Let's begin with the surface the binder has to cover. It is mostly helix, lined with polar and charged side chains, and next in importance is a strand that offers its backbone and a few side chains. Loops fill in the rest. The target is an HTH asnC-type domain-containing protein from Euryarchaeota, and the binder is a 93-residue minibinder. Every structure and every binding outcome I describe is computed; nothing here was measured at the bench.

Target sequence: MDQKDEKILEILKQDGRASYTDIAEEVNVSEGTVRNRVEKMQENSVIEKFSVQTGTRGSRAVVMVELRTGKDIEKVLKEFPEKIQIMEVAGEYDLVLEIERPSNREINNLLDDIRSIEGVDSTETYMVLNER
Starting binder sequence: ELDIEIENADGRIEFAFALDEGVDDQFVLARDPAGNPFMVFAERDADGRVAVHFNPLRAHRDMAYSVRVRDEDGNVYTATRDRGANSITIELR

Predicted complex (target, then binder):
Amino acid sequence: MDQKDEKILEILKQDGRASYTDIAEEVNVSEGTVRNRVEKMQENSVIEKFSVQTGTRGSRAVVMVELRTGKDIEKVLKEFPEKIQIMEVAGEYDLVLEIERPSNREINNLLDDIRSIEGVDSTETYMVLNER
Amino acid sequence: ELDIEIENADGRIEFAFALDEGVDDQFVLARDPAGNPFMVFAERDADGRVAVHFNPLRAHRDMAYSVRVRDEDGNVYTATRDRGANSITIELR
Repeated sequence: MDQKDEKILEILKQDGRASYTDIAEEVNVSEGTVRNRVEKMQENSVIEKFSVQTGTRGSRAVVMVELRTGKDIEKVLKEFPEKIQIMEVAGEYDLVLEIERPSNREINNLLDDIRSIEGVDSTETYMVLNER
Repeated sequence: ELDIEIENADGRIEFAFALDEGVDDQFVLARDPAGNPFMVFAERDADGRVAVHFNPLRAHRDMAYSVRVRDEDGNVYTATRDRGANSITIELR
């Protein structure tokens, strides 16, 4: 990763649909060079995917999870519902979840499901009020 | 408007909760006397009956708590979770 690669990444982080021609002009390289550098960053997993960020819809929460000592984390993770972003963390908690559902009822049900998983000892939930 | 009470081994709190149409996206953050937070929200079912949901936001598998709802007519509804972190739902009549 050199300074031009970092600049290309910065532009794409702000606008993933930026044209390679516009990027090339800003970075002072050819369009072909931008294309080749982006392709290499995808091959090396520097760029993992292009996706969209949506506005706030429904209810969103962050959940800290404490797992029971001695449980196989991979087996516990297999019991988690789909469409949950899970981060395994080091610290007081073992997992951090980011969840979003269309309604408070669906968040409520999801929290109950998570807490019922064998190996989950406790959860601490932070309902998201606003994003700044 | 509903009068709501949450009780555990450390005591109880009471607060008022207003019912409005479209409340599925709204909740009240309530705390018991020990500072334990609860998400409280209400919804109407297909029959027009109101359900009030209580979800402990700091939850452990051995916790216990009770909730109480008083409606505008003075009817009292009570439910208890003797052990477990699962939410409580009270259906009003």

On the target's helices, the residues to remember are N104, R105, N108, D112 and R115. On its strands, they are D121 through T125, and M127. The starting binder lays M39 and F41 over the helical part, pairs E43 with target R105, and runs L57, A59 and R61 along the target strand through backbone hydrogen bonds. That is our first working design. Each mutant is built on the working design of its moment.

## Mutant 1: N55E

What is modeled in this case is N55E, and it appears to impair binding to the target severely. Binder N55 sits on a strand, where it hydrogen-bonds target N108 and R115 and packs against N108. The glutamate gains a salt bridge with R115 and touches L111, but its negative charge also lies close to target D112. Backbone hydrogen bonds from Q26 and P56 disappear as well. My inference is that a neutral polar side chain suits this mixed-charge spot better than an acid. The starting design remains the working design.

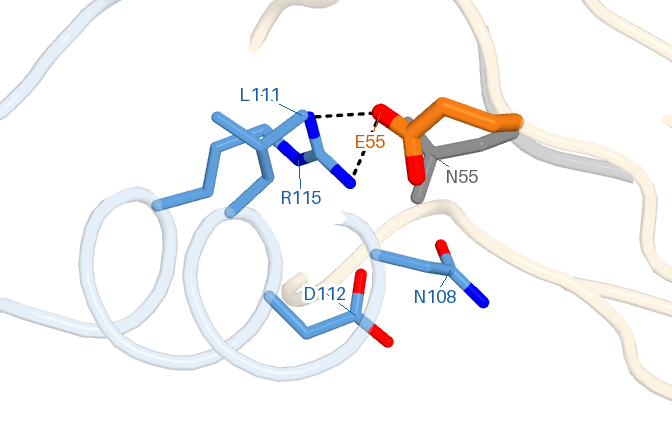
Close-up of N55E, with the old side chain in gray, the new one in orange and target residues N108, L111, D112 and R115 in blue. These views use one predicted model apiece and draw its polar contacts as dashes; only those that persist from model to model count as bonds in the text.

## Mutant 2: N55L/R58K

Predicted affinity class for N55L/R58K: compromised. At position 55, leucine still packs on target N108 and adds L111, but it cannot make the hydrogen bonds to N108 and R115. At position 58, also on a strand, arginine's salt bridge with target E124 gives way to simple packing by lysine. Nearby, F27 lets go of M127, and M39 trades N108 for N104. The lost polar contacts probably matter, though the pair doesn't tell us which substitution costs more. The working design is unchanged.

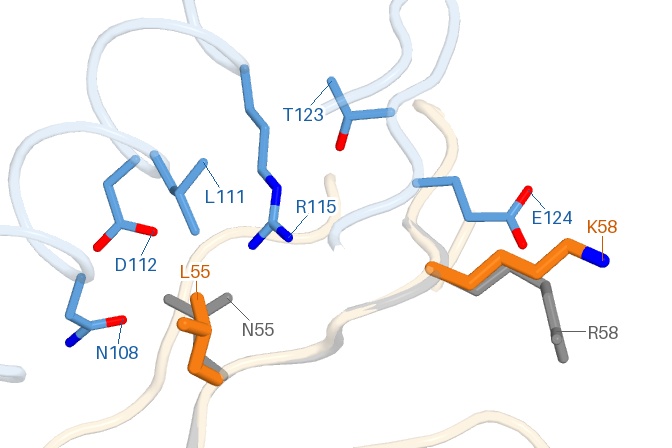
Close-up of N55L and R58K near target residues N108, L111, D112, R115, T123 and E124.

## Mutant 3: L57M/A59R/A85P

With L57M/A59R/A85P in place, the binder is predicted to underperform the working design by a wide margin. Before the change, L57 packs on target T125 and M127 and shares a backbone hydrogen bond with T125. A59 packs on R115 and bonds backbone to backbone with T123, while A85, in a loop, offers R115 a backbone hydrogen bond. Afterwards, the model settles on no trustworthy placement, so there are no new contacts to read. Three substitutions arrive together, and none can be singled out. We keep the working design.

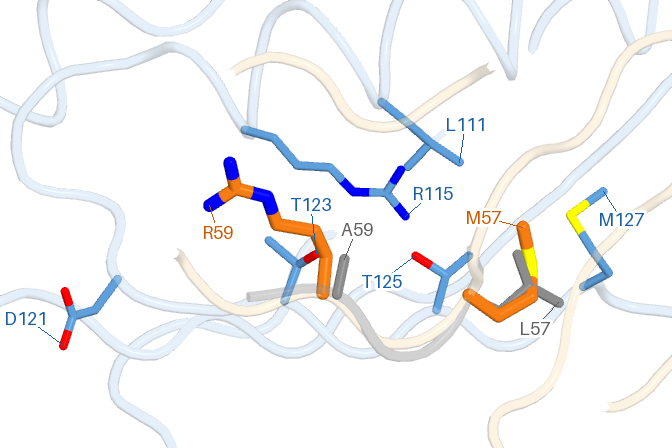
Close-up of L57M and A59R near target residues L111, R115, D121, T123, T125 and M127.

## Mutant 4: F41L/N55L/N86S

If the binder takes on F41L/N55L/N86S, its engagement with the target will likely be badly impaired. F41 is a strand residue whose ring packs across target N104, R105 and N108. N55 brings the hydrogen bonds we have met, and N86, in a loop, packs on D112. The mutant has no reliable pose. Leucine is smaller than phenylalanine and, unlike asparagine, cannot hydrogen-bond through its side chain, so lost coverage is a reasonable guess, but only for the trio as a whole. The working design stays.

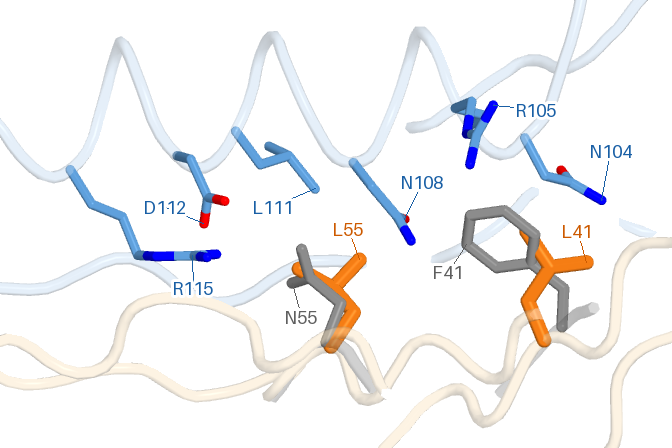
Close-up of F41L and N55L near target residues N104, R105, N108, L111, D112 and R115.

## Mutant 5: M39D/F41W

Owing to M39D/F41W, the complex weakens greatly, according to the prediction. M39 neighbors F41 on the binder surface and packs on target N108 and M127. Aspartate would put a charge where a greasy side chain had been, and tryptophan would put a bulkier ring where F41 already fits. Either could be the trouble; the model gives no dependable binding arrangement from which to decide. The working design carries on as before.

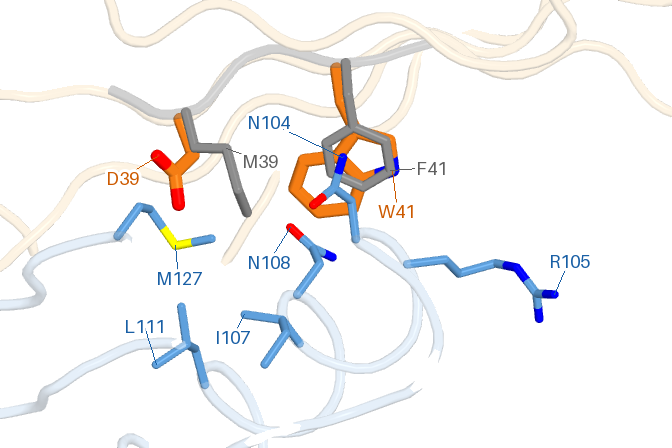
Close-up of M39D and F41W, laid onto the earlier design's pose, near target residues N104, R105, I107, N108, L111 and M127.

## Mutant 6: A59R

What is modeled in this case is A59R, alone this time, and it appears to impair binding to the target. The curious part is that the listed contacts don't change: residue 59 still packs on target R115 and still shares its backbone hydrogen bond with T123. The contacts therefore don't explain the loss. One possibility is that a long, positively charged side chain is a poor neighbor for the equally positive R115. Alanine stays in the working design.

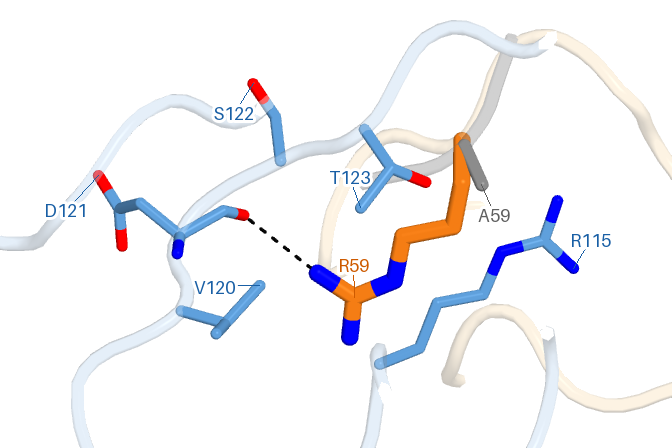
Close-up of A59R near target residues R115, V120, D121, S122 and T123.

## Mutant 7: F27H/P56D

Predicted affinity class for F27H/P56D: heavily compromised. F27, in a loop, packs on target M127 and L129, a hydrophobic corner. P56 gives R115 a backbone hydrogen bond. Histidine is more polar than phenylalanine and so perhaps less at home beside M127 and L129, but the model finds no convincing pose, and P56D could be just as responsible. The working design is kept.

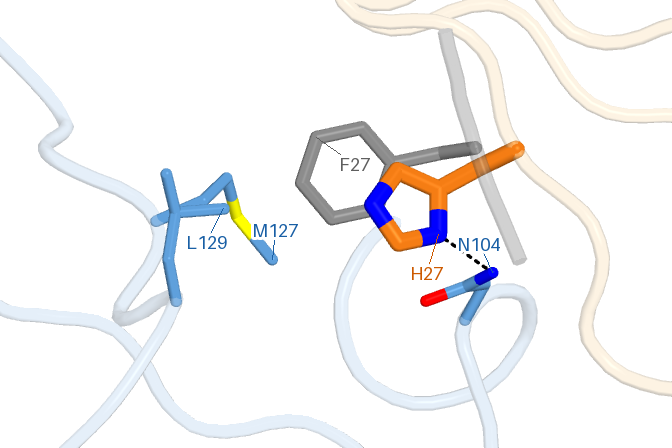
Close-up of F27H near target residues N104, M127 and L129.

## Mutant 8: D24A/F27Y/F41I

With D24A/F27Y/F41I in place, the binder is predicted to underperform the working design. Residue 24 has no steady target contact before or after. Y27 leaves M127 and L129 and packs on N104 instead, while I41 keeps N104 and N108 but loses R105. H53 picks up R105, yet Q26 drops its backbone hydrogen bond to N104 and M39 leaves N108. Reduced hydrophobic coverage is a fair inference, shared among the three. The working design is still the starting one.

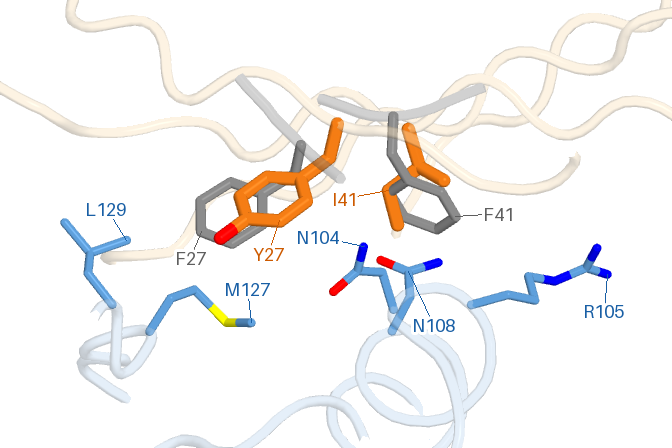
Close-up of F27Y and F41I near target residues N104, R105, N108, M127 and L129.

## Mutant 9: H53Y

If the binder takes on H53Y, its engagement with the target will likely be enhanced. Histidine 53, on a strand, only grazes target N108. Tyrosine packs on R105 instead. A larger aromatic ring probably makes a better partner for that long, charged side chain, and here a single substitution earns the credit. H53Y is carried forward, so the working design now has Y53.

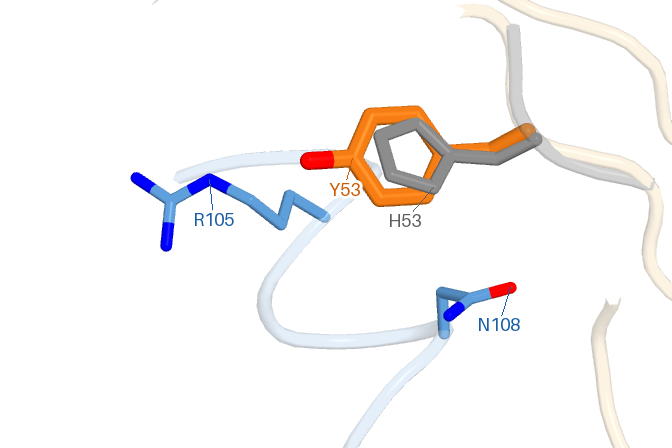
Close-up of H53Y near target residues R105 and N108.

## Mutant 10: P56Q/L57Y

Owing to P56Q/L57Y, the complex weakens greatly in the prediction. These neighbors supply a backbone hydrogen bond to target R115, from P56, and both packing and backbone pairing at T125, from L57. The mutant's pose can't be trusted, so we can't say which contacts survive. Tyrosine is bulkier and more polar than leucine, which may not suit the place beside T125 and M127, but P56Q shares the blame. The working design keeps P56 and L57.

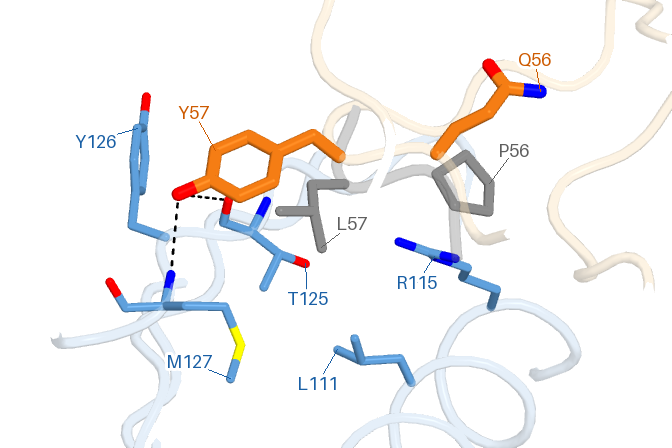
Close-up of P56Q and L57Y near target residues L111, R115, T125, Y126 and M127.

## Mutant 11: L57Y/R58S/A59M

What is modeled in this case is L57Y/R58S/A59M, and it appears to impair binding to the target severely. Three consecutive residues change, taking in the packing of L57, the salt bridge from R58 to target E124, and small A59 beside R115. Serine has no charge to offer E124, and methionine is much larger than alanine. Again there is no firm pose, and the three effects can't be separated. The working design holds.

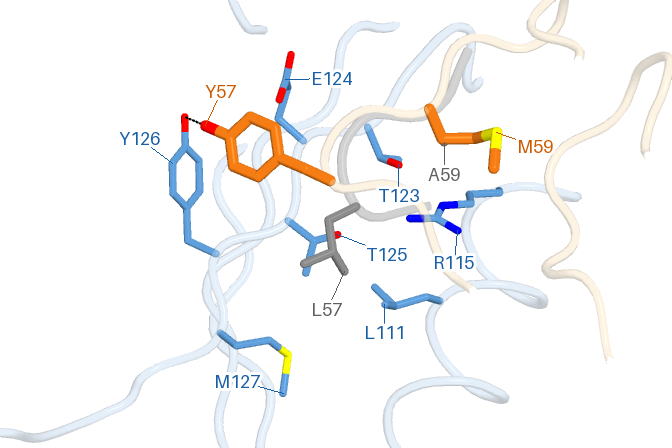
Close-up of L57Y and A59M near target residues L111, R115, T123, E124, T125, Y126 and M127.

## Mutant 12: F27A/M39Y

Predicted affinity class for F27A/M39Y: compromised. A27 no longer has a steady contact with the target, so the packing on M127 and L129 is gone. Y39 still packs on M127, as M39 does in the current design. D25 loses its backbone hydrogen bond to N104, and N55 loses its hydrogen bond to N108. The missing ring at 27 is a likely contributor, though M39Y isn't cleared. The working design is unchanged.

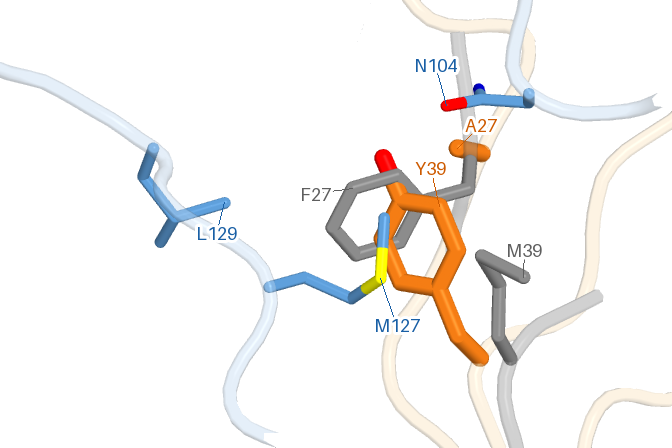
Close-up of F27A and M39Y near target residues N104, M127 and L129.

## Mutant 13: E43K/N55R/S87T

With E43K/N55R/S87T in place, the binder is predicted to underperform the working design by a wide margin. E43 forms a salt bridge with target R105; lysine would set positive against positive. N55 hydrogen-bonds N108 and R115, and arginine would bring another positive charge near R115. S87, in a loop, hydrogen-bonds N108 and D112. Charge repulsion is a sensible suspicion, but the pose is unresolved and the substitutions came together. We hold on to the working design.

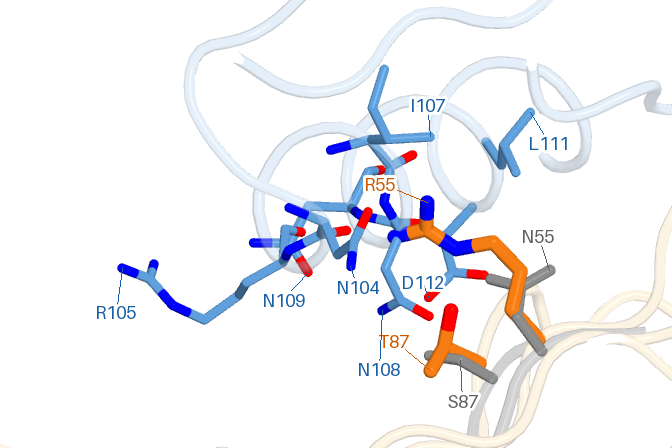
Close-up of N55R and S87T, laid onto the earlier design's pose, near target residues N104, R105, I107, N108, N109, L111 and D112.

## Mutant 14: E14T/D25N/A85G

If the binder takes on E14T/D25N/A85G, its engagement with the target will likely be enhanced. Residue 14 has no steady target contact either way, and residue 85 keeps its backbone hydrogen bond to R115. The visible change is in the loop at 25: N25 keeps the backbone hydrogen bond to N104, and its side chain adds hydrogen bonds to the backbone of P102 and N104 and packs on S103. R58 also packs on E124. The neutral amide seems to suit this polar stretch, but the gain belongs to the trio. All three substitutions enter the working design.

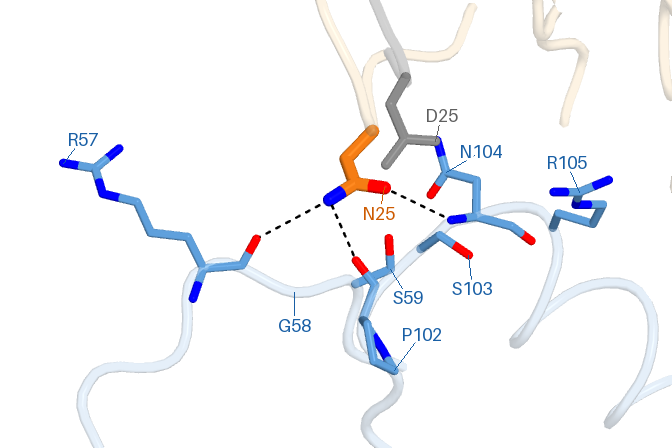
Close-up of D25N near target residues R57, G58, S59, P102, S103, N104 and R105.

## Mutant 15: M39F

Owing to M39F, the complex weakens greatly, by prediction. Yet F39 keeps its packing on target M127 and even adds N104. Counting contacts would mislead us here, because they don't explain the loss. Perhaps the rigid ring fits less well than flexible methionine. M39 stays in the working design.

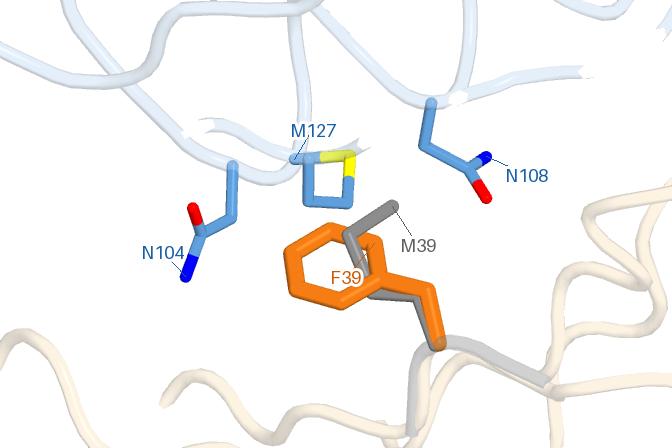
Close-up of M39F near target residues N104, N108 and M127.

## Mutant 16: Q26R/F54L

What is modeled in this case is Q26R/F54L, and it appears to enhance binding to the target. Residue 26, in a loop, keeps its backbone hydrogen bond to N104 whichever side chain it carries. F54 only brushes N108, and L54 makes no steady contact at all. The contacts leave the gain unexplained, and the pair can't be split. Both substitutions are carried forward.

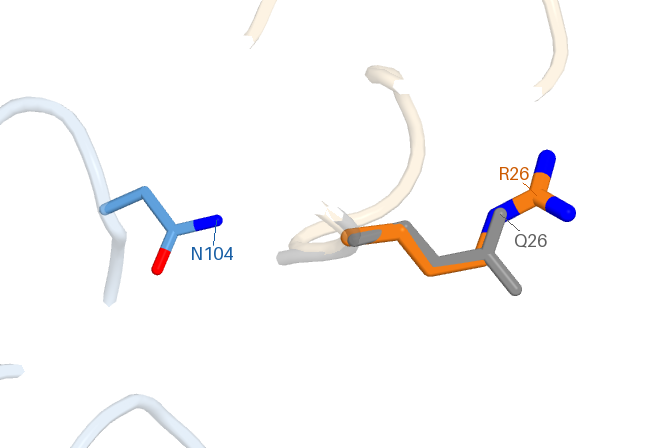
Close-up of Q26R near target residue N104.

## The design we end with

The overall best is this last working design, combining H53Y, E14T/D25N/A85G and Q26R/F54L. It is predicted to bind far better than the start, with a confidently modeled interface.

Final binder sequence: ELDIEIENADGRITFAFALDEGVDNRFVLARDPAGNPFMVFAERDADGRVAVYLNPLRAHRDMAYSVRVRDEDGNVYTATRDRGGNSITIELR

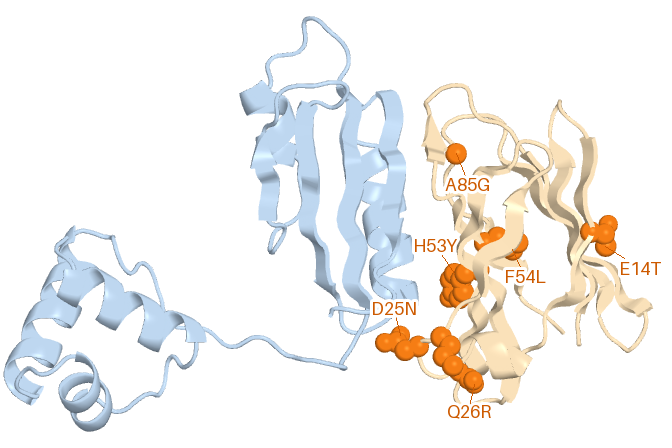
The whole final complex, with the target in pale blue, the binder in pale orange and the side chains that differ from the start as orange spheres.

## What this target wants

The predictions favor a hydrophobic patch with polar contacts around it. At 39, keep methionine: phenylalanine fails alone, and aspartate and tyrosine fail in company. Keep phenylalanine at 27 and 41 and leucine at 57, though their replacements were only tried in combinations.

At 55, facing target N108 and R115, the predictions favor asparagine. Glutamate fails alone, while leucine and arginine fail alongside other changes. At 53, tyrosine against R105 is the clearest single gain. At 25, asparagine looks useful beside P102, S103 and N104, with its share of the credit unsettled.

Along the target strand, keep 59 small: arginine there hurts by itself, and methionine appears in a failed trio. Leave P56 in place, and keep R58 facing E124 and E43 facing R105, with the caution that none of these was tested alone. Glycine at 85 belongs to a winning set and proline to a losing one.

Above all, avoid placing like charges together near R115, R105 or D112, and don't trade a well-fitted side chain for a bigger one just to collect contacts.